Scientist: The starting design is a nanobody against the beta subunit of an aromatic-ring-hydroxylating dioxygenase from Sulfolobaceae.

Target: MFPREELTEFVYKEAMLLDEKKYNEWLELFTDDAFYWIPAWEDEENIVTDPNNDVSILYLPTKREMEIYVKRIMSGKAPAYNPHPRTVRMISNIIAEFNEKDYLWKIRYNWTLYVYRNLYKKLETYVGVTEMGIIKDGNGKFKIKYKKVTLINDFIENGILPLI

Starting nanobody: QVQLQESGGGLVQPGGSLRLSCAASGFTSDDFTMYWVRQAPEKGLEWVSTIDLDFGDTYYKDSVKGRFTVSRDNAKNTLYLQMNSLKPEDAAQYYCARRIFLRGGYLQRTYRGQGTQVTVSS

Backbone model:
């Protein structure tokens, strides 16, 4: 049975954890070998395809790298989170399919992220598409094998982007 | 231009010690981490250790914790990996790497040196 409703709820939960600043719970959604990737645009029509040799907005190649990044967020060393902004994520157009070659659910969705920086009284808006590869672990829980986040814009006008 | 050059590898007996060095040049003050990774034959890259350049926090893979120490000489712009109690499974090509943040932190790129070989003979 294709678990469309459960996968949709999982996507919403992942987004809510970030909005609620529950970063340790967010990390638990990922497999140990998961990657988190926001590629840069290579040119007008193409995004970067090799995060190890090309430029990214952000590339965290393992869960351990995500853990280090979260520790920087929580310690105040991450500029995008000092001070922590108020955020809300809106998610739509969720399309899910099972990928038999990689034995995972491939979930693609559109998102809008509102970032309110109260200190500056400034509302920022970011828009894009996310693809997640999701598996079930040995306990039957969904886990993220990868999260690839593509922004529609190729430049961050006002500085450093929070986790999306 | 950012350049990383590893040195200090060699042949050592099990239980022995080596000190790896990574000379870094061309990096900017925006950089906040440096890493040691390693690759054994027919295996992928494996993370070993990270140092946070801002506050000096250090992180280690569980299998090397207590045996390896990462440190930095600010005056020489050099990263070190002191490896004690070496085991045959530590044999690998060791690389230092760093994530460089470009354009005020907006973009990042990873740079890696040529590596230095560590061999542990039984």
């Amino acid at each position: 049975m294709f678990p469309r409703e459960e996968l949709t709820e999982f996507v919403y939960k992942e987004a809510m954890l970030l909005d609620e600043k529950k970063y340790n719970e967010w990390l638990e959604l990922f497999t140990d070998d998961a990657f988190y990737w926001i590629p840069a645009w290579e040119d007008e029509e193409n995004i970067v395809t090799d995060p190890n040799n090309d430029v990214s907005i952000l590339y965290l190649p393992t869960k351990r790298e995500m853990e280090i990044y979260v520790k920087r967020i929580m310690s105040g060393k991450a500029p995008a989170y000092n001070p922590h902004p108020r955020t809300v994520r809106m998610i739509s157009n969720i399309i899910a399919e099972f990928n038999e070659k990689d034995y995972l659910w491939k979930i693609r969705y559109n998102w809008t992220l509102y970032v309110y920086r109260n200190l500056y009284k400034k509302l920022e808006t970011y828009v894009g598409v996310t693809e997640m590869g999701i598996i079930k672990d040995g306990n039957g829980k969904f886990k993220i094998k990868y999260k690839k986040v593509t922004l529609i814009n190729d430049f961050i006008e006002n500085g450093i982007l929070p986790l999306i | 231009q950012v350049q990383l050059q590893e040195s200090g590898g060699g042949l050592v007996q099990p239980g022995g010690s080596l000190r790896l060095s990574c000379a870094a040049s061309g990096f900017t003050s925006d950089d906040f981490t440096m890493y040691w990774v390693r690759q054994a034959p027919e295996k992928g890259l494996e993370w070993v250790s990270t140092i946070d350049l801002d506050f000096g926090d250090t992180y280690y893979k569980d299998s090397v914790k207590g045996r390896f120490t990462v440190s930095r000489d600010n005056a020489k712009n050099t990263l070190y990996l002191q490896m004690n109690s070496l085991k045959p499974e530590d044999a690998a090509q060791y690389y230092c790497a760093r994530r460089i943040f470009l354009r005020g932190g907006y973009l990042q790129r990873t740079y890696r040196g040529q590596g230095t070989q560590v061999t542990v003979s039984s």

How does it sit?

Colleague: The structures and outcomes here are all computed predictions, with nothing measured. Numbering runs sequentially along each chain rather than by an antibody scheme. The binder's CDR3 lies along target residues Asn53 to Tyr59, pairing backbone to backbone with Ser56. On a neighbouring helix, target Glu65 forms a salt bridge with binder Arg99, while target Arg72 meets binder Phe32 and Asp54. This design is our reference until a trial improves on it.

Scientist: The first trial is Asp54Gly + Tyr106Phe. What happens?

Colleague: Binder Asp54, in CDR2, forms a salt bridge with target Arg72, and Tyr106, in CDR3, rests on target Ile156. The pair is predicted to diminish binding, and the variant has no reliable pose. Losing the salt bridge could matter, but so could losing the tyrosine hydroxyl.

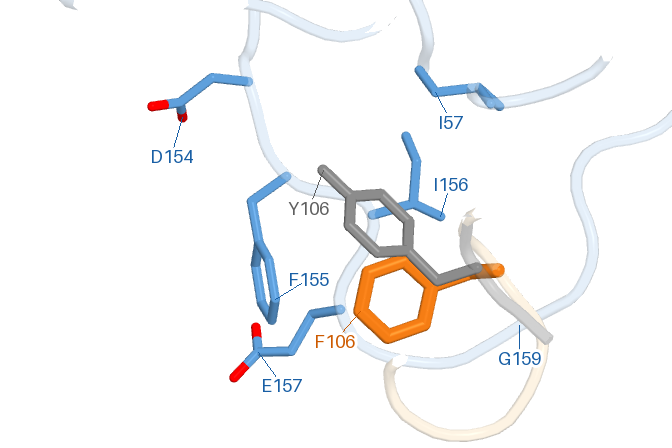
Tyr106Phe, with the old side chain gray, the new one orange and target residues, including Ile57, Asp154 and Ile156, blue. These views use one predicted model apiece and draw its polar contacts as dashes; the description keeps to bonds found in a majority of the models.

Scientist: And Tyr106Pro alone, replacing that ring against target Ile156?

Colleague: It is expected to hurt. The pose is uncertain, but proline removes the ring and constrains the backbone, which may distort CDR3.

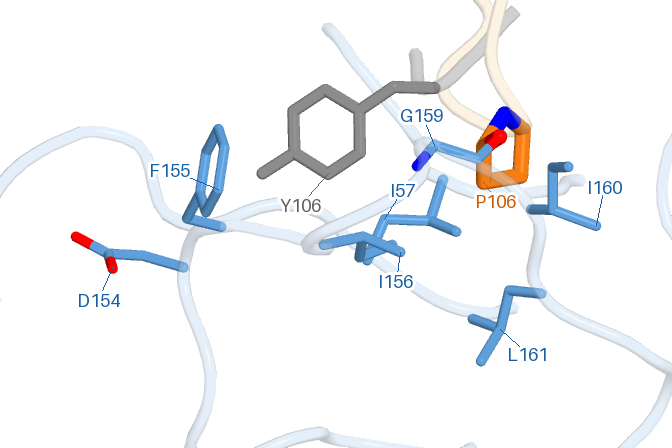
Tyr106Pro near target Ile57, Ile156 and Ile160.

Scientist: What about Phe55Tyr in CDR2?

Colleague: Binder Phe55 lies against target Lys77. Adding a hydroxyl leaves predicted binding about the same, so phenylalanine stays. The tyrosine's contacts cannot be assigned with confidence.

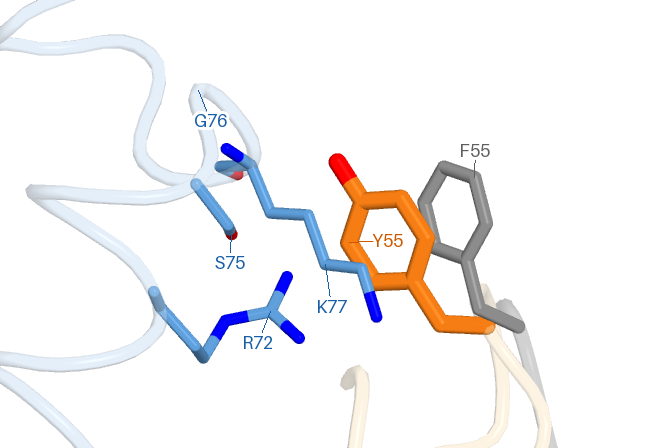
Phe55Tyr, laid onto the earlier pose, near target Arg72, Ser75 and Lys77.

Scientist: How does Asp57Glu + Arg109Asp fare?

Colleague: Binder Asp57, in CDR2, has no consistent partner. Arg109, in CDR3, hydrogen-bonds to the backbone of target Asn53 and leans on target Val55. Together the substitutions are expected to hurt, and no dependable pose emerges. The charge reversal is the more drastic chemistry, though its effect isn't isolated.

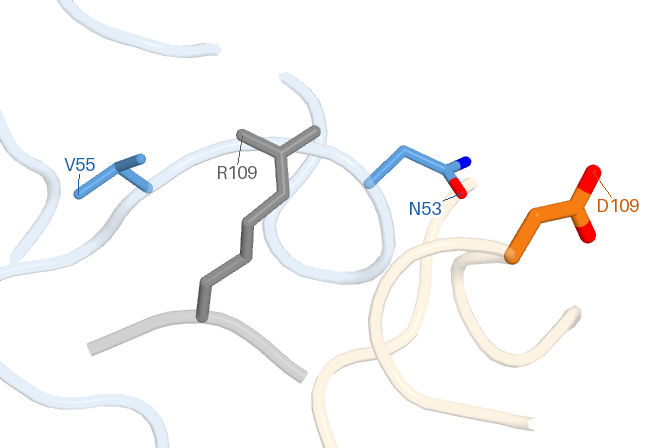
Arg109Asp, overlaid on the earlier pose, beside target Asn53 and Val55.

Scientist: Suppose only that arginine changes, with Arg109Ser?

Colleague: That is predicted to diminish binding, with the placement unresolved. Serine is probably too short to reach the target backbone as arginine does, and it lacks the positive charge.

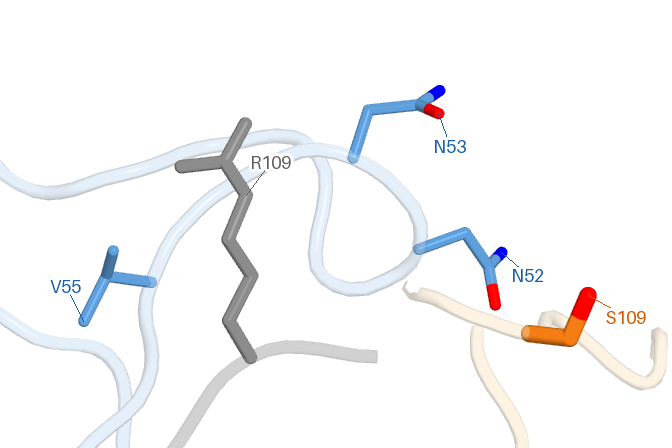
Arg109Ser, laid onto the earlier pose, with target Asn52, Asn53 and Val55.

Scientist: What does Thr33Val do in CDR1?

Colleague: Binder Thr33 makes no lasting contact with the target. The substitution is predicted to boost binding, and this variant becomes the reference. Val33 settles against Ile68 on the target helix, and binder Phe55 gains contact with target Ser75. Exchanging a hydroxyl for a methyl keeps the branched shape while presumably giving the isoleucine a better, nonpolar neighbour.

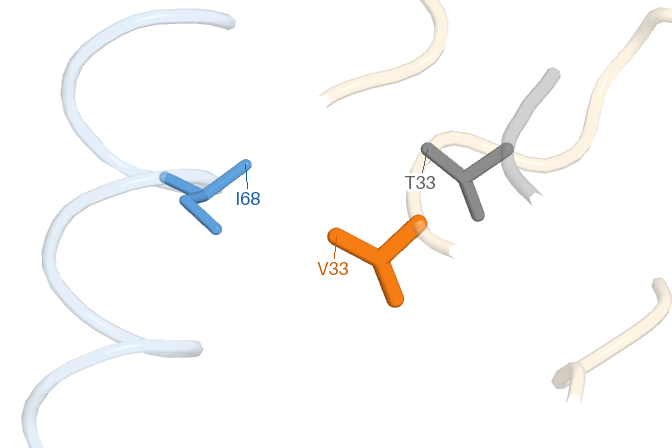
Thr33Val beside target Ile68.

Scientist: And Arg109Lys on that background?

Colleague: Here binder Arg109 only grazes target Asn53, Asp54 and Val55. Predicted binding hardly moves, so the reference stands. Lysine rests on Val55, suggesting that another long, positive side chain can fill the role.

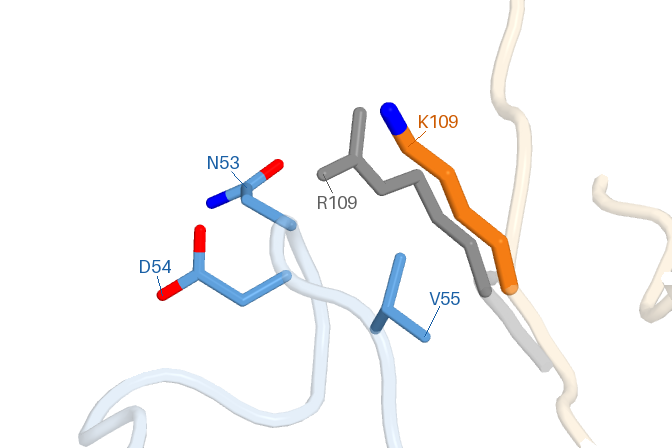
Arg109Lys with target Asn53, Asp54 and Val55.

Scientist: What about Arg103Gly in CDR3?

Colleague: Binder Arg103 has no regular target partner. Glycine is expected to help and is carried forward. It has no partner either, but nearby contacts shift. Binder Tyr106 gains a hydrogen bond to the backbone of target Asp154. Binder Gln108 now touches target Ile57 and bonds to its backbone, giving up its packing against target Ser56 and its bond to the backbone of target Tyr59. Glycine's flexibility may let the loop settle differently.

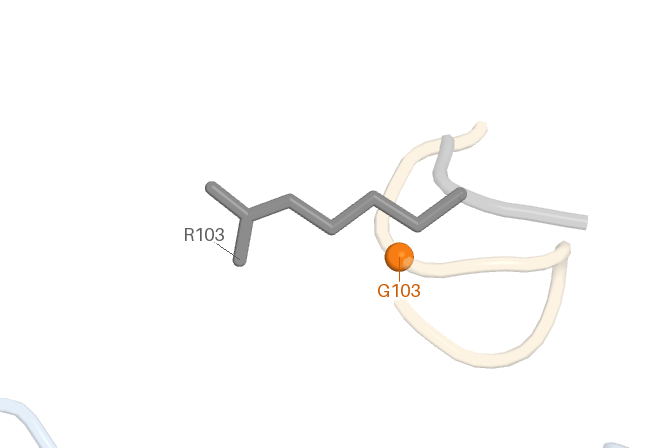
Arg103Gly, with no target residue close enough to be drawn.

Scientist: How about Arg109Ile?

Colleague: In this reference, binder Arg109 again bonds to the backbone of target Asn53 and contacts target Val55. Isoleucine is predicted to diminish binding. No trustworthy pose results, but a branched hydrocarbon side chain cannot donate that hydrogen bond, and nonpolar bulk alone seems insufficient here.

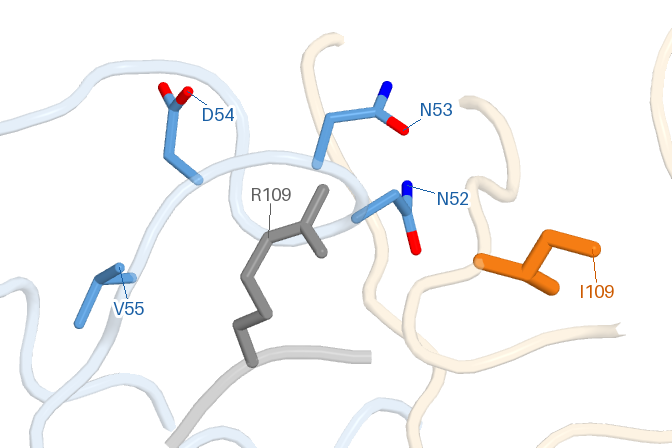
Arg109Ile, superimposed on the earlier pose, near target Asn53 and Val55.

Scientist: What happens next door, with Gln108Phe?

Colleague: Binder Gln108 pairs its backbone with target Ser56, bonds to the backbone of target Ile57, and lies against both Ile57 and Leu58. Binding is predicted to stay about level, so glutamine remains. Phenylalanine keeps the backbone pairing and touches target Leu58 and Tyr59. Binder Phe32 trades target Arg72 for Leu60 and Glu65, and binder Arg99 reaches target Pro61. However, binder Arg99 and Tyr106 lose hydrogen bonds to the target backbone, so gains and losses may cancel.

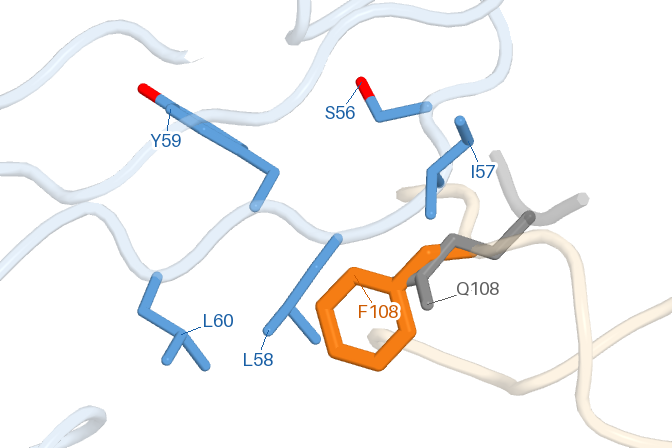
Gln108Phe along the target strand from Ser56 to Leu60.

Scientist: And Phe32Gln + Phe55Tyr?

Colleague: Binder Phe32, in CDR1, sits against target Ile68, Tyr69 and Arg72, while binder Phe55 covers target Lys71, Ser75 and Lys77. This combination is expected to hurt badly, and it yields no convincing pose. Phe55Tyr was neutral on the starting design, so suspicion falls on putting a polar amide in place of the Phe32 ring, although that substitution isn't tested alone.

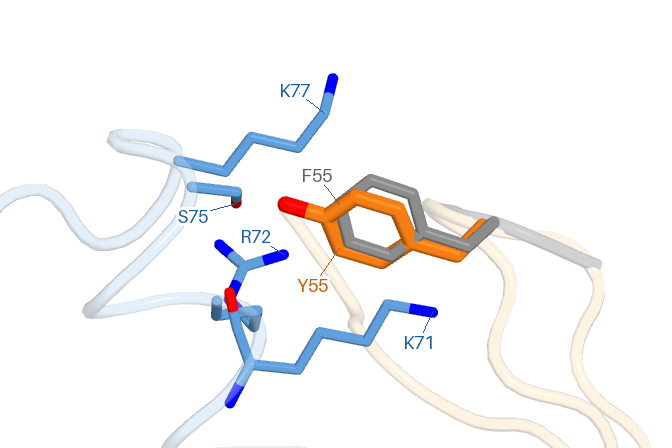
Phe55Tyr, laid onto the earlier pose, near target Lys71, Ser75 and Lys77.

Scientist: What does Gln108Met do, replacing the glutamine along target Ser56, Ile57 and Leu58?

Colleague: It is predicted to boost binding greatly, giving a new reference. Methionine retains the backbone pairing with Ser56 and lies against target Leu58 and Tyr59. Binder Phe32 gains target Leu60 and Glu65, binder Arg99 rests on target Tyr59 instead of bonding to its backbone, and binder Tyr106 leaves target Phe155. A flexible, nonpolar chain may fit this strand more closely than an amide or a rigid ring. Phenylalanine touches the same residues, though, so the contacts alone don't explain the size of the gain.

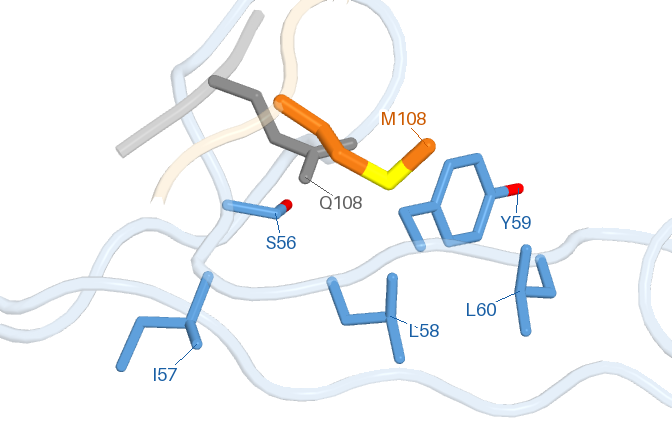
Gln108Met beside target Ser56, Leu58 and Tyr59.

Scientist: With methionine in place, what does Arg109Lys do?

Colleague: Binder Arg109 has its hydrogen bond to the backbone of target Asn53 and its contact with target Val55. No real change in binding is predicted, and the reference keeps arginine. Lysine reproduces both interactions, which probably explains the tie.

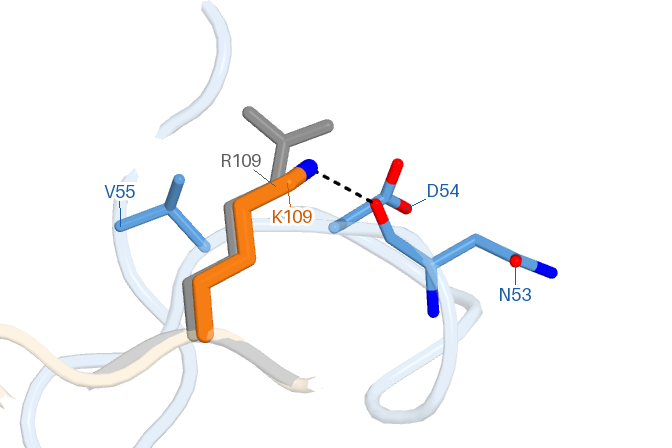
Arg109Lys next to target Asn53, Asp54 and Val55.

Scientist: How does Phe32Trp fare?

Colleague: Binder Phe32 now nestles among target Leu60, Glu65, Ile68 and Tyr69. Tryptophan is predicted to diminish binding sharply. It touches the same residues, while binder Arg99 loses its contact with target Tyr59. That small difference hardly accounts for the drop; perhaps the larger ring crowds the space between strand and helix.

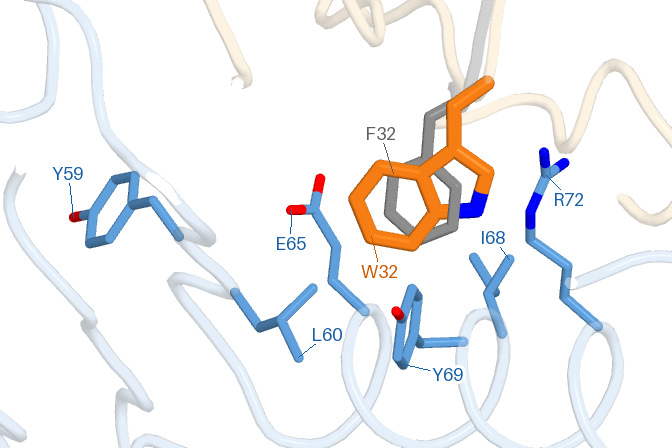
Phe32Trp among target Leu60, Glu65, Ile68 and Tyr69.

Scientist: And Met108Trp, where methionine pairs with target Ser56 and covers Leu58 and Tyr59?

Colleague: That is expected to hurt severely. Tryptophan keeps the Ser56 pairing and the Leu58 contact, but both it and binder Arg99 miss target Tyr59, and binder Phe32 loses target Leu60 and Glu65. Binder Leu102 does gain target Val55. The bulky ring may be pushing neighbouring parts of the interface out of place.

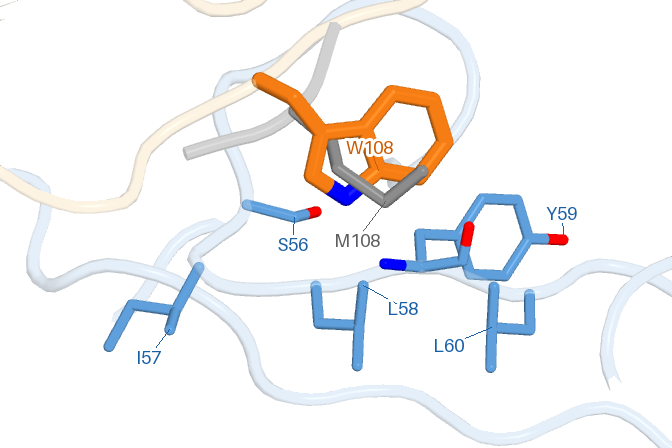
Met108Trp along target Ser56 to Leu60.

Scientist: What about Phe32Lys, at the ring surrounded by target Leu60, Glu65, Ile68 and Tyr69?

Colleague: Lysine is predicted to diminish binding by a wide margin, and the binder can't be placed reliably. Despite the nearby glutamate, this site is largely nonpolar, so burying a charge in place of the ring is probably costly.

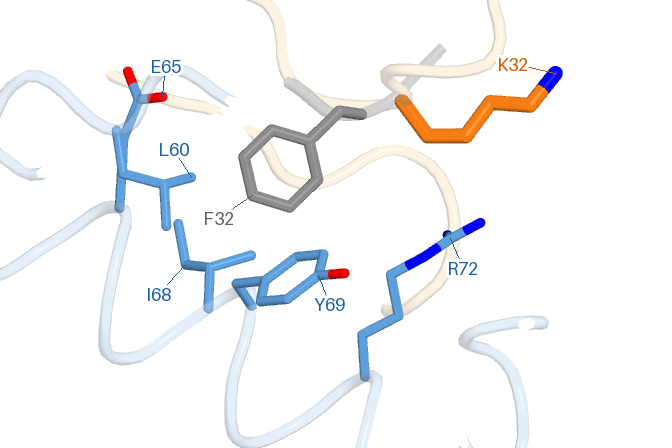
Phe32Lys, overlaid on the earlier pose, with target Leu60, Glu65, Ile68, Tyr69 and Arg72.

Scientist: What happens with Thr110Asn in CDR3?

Colleague: Binder Thr110 just brushes target Pro51, Asn52 and Tyr59. The substitution is expected to hurt. Asparagine still skims Pro51 and Asn52, though no longer Tyr59, and such faint contacts offer no clear explanation.

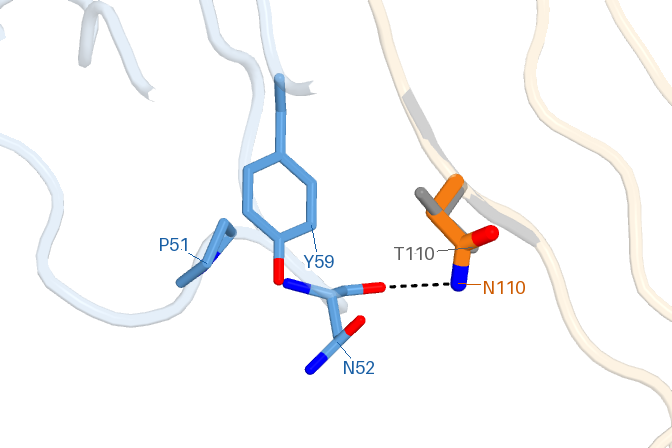
Thr110Asn near target Pro51, Asn52 and Tyr59.

Scientist: And Leu102Ile + Arg109Lys, both in CDR3?

Colleague: Binder Leu102 has no stable contact, while Arg109 bonds to the backbone of target Asn53 and touches target Val55. The pair is predicted to boost binding and enters the reference. Lys109 keeps the hydrogen bond, and Ile102 takes over the contact with Val55. Since Arg109Lys alone is neutral on the same background, isoleucine's different branching probably supplies the gain, possibly in cooperation with the lysine.

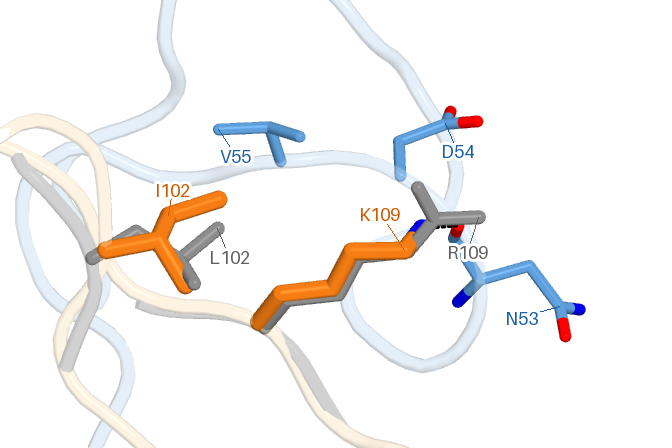
Leu102Ile + Arg109Lys beside target Asn53, Asp54 and Val55.

Scientist: Which design comes out best overall?

Colleague: The one carrying Thr33Val + Leu102Ile + Arg103Gly + Gln108Met + Arg109Lys. It is predicted to bind far better than the start, and its interface is modelled with confidence.

Final nanobody: QVQLQESGGGLVQPGGSLRLSCAASGFTSDDFVMYWVRQAPEKGLEWVSTIDLDFGDTYYKDSVKGRFTVSRDNAKNTLYLQMNSLKPEDAAQYYCARRIFIGGGYLMKTYRGQGTQVTVSS

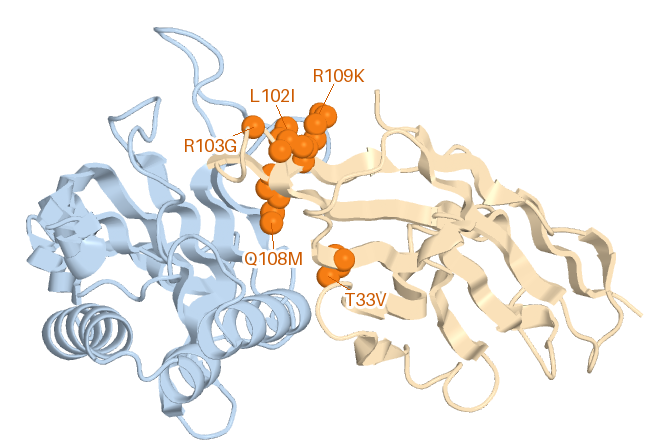
The whole final complex, with the target pale blue, the binder pale orange and the side chains that differ from the start as orange spheres.

Scientist: So what does this target want from a binder?

Colleague: The predictions favor closely fitted nonpolar side chains across the target's strand and helix. Along the strand, binder position 108 pairs its backbone with target Ser56 and does best as methionine, against target Leu58 and Tyr59. Binder Ile102 and Leu107 cover target Val55, and glycine is favored over arginine at binder position 103. On the helix, the preference is for phenylalanine at binder position 32 and valine at 33, both touching target Ile68.

Polar contacts surround that packing. In the final model, binder Asp30 and Asp54 form salt bridges with target Arg72, binder Asp57 with target Lys71, and binder Arg99 with target Glu65, though none is tested alone. Binder position 109 favors a long, positive hydrogen-bond donor, either arginine or lysine, reaching the backbone of target Asn53.

On the binder, the predictions argue most strongly against tryptophan at 32 or 108 and against lysine, and probably glutamine, at 32. They also disfavor proline at 106, asparagine at 110, and short or purely nonpolar side chains at 109.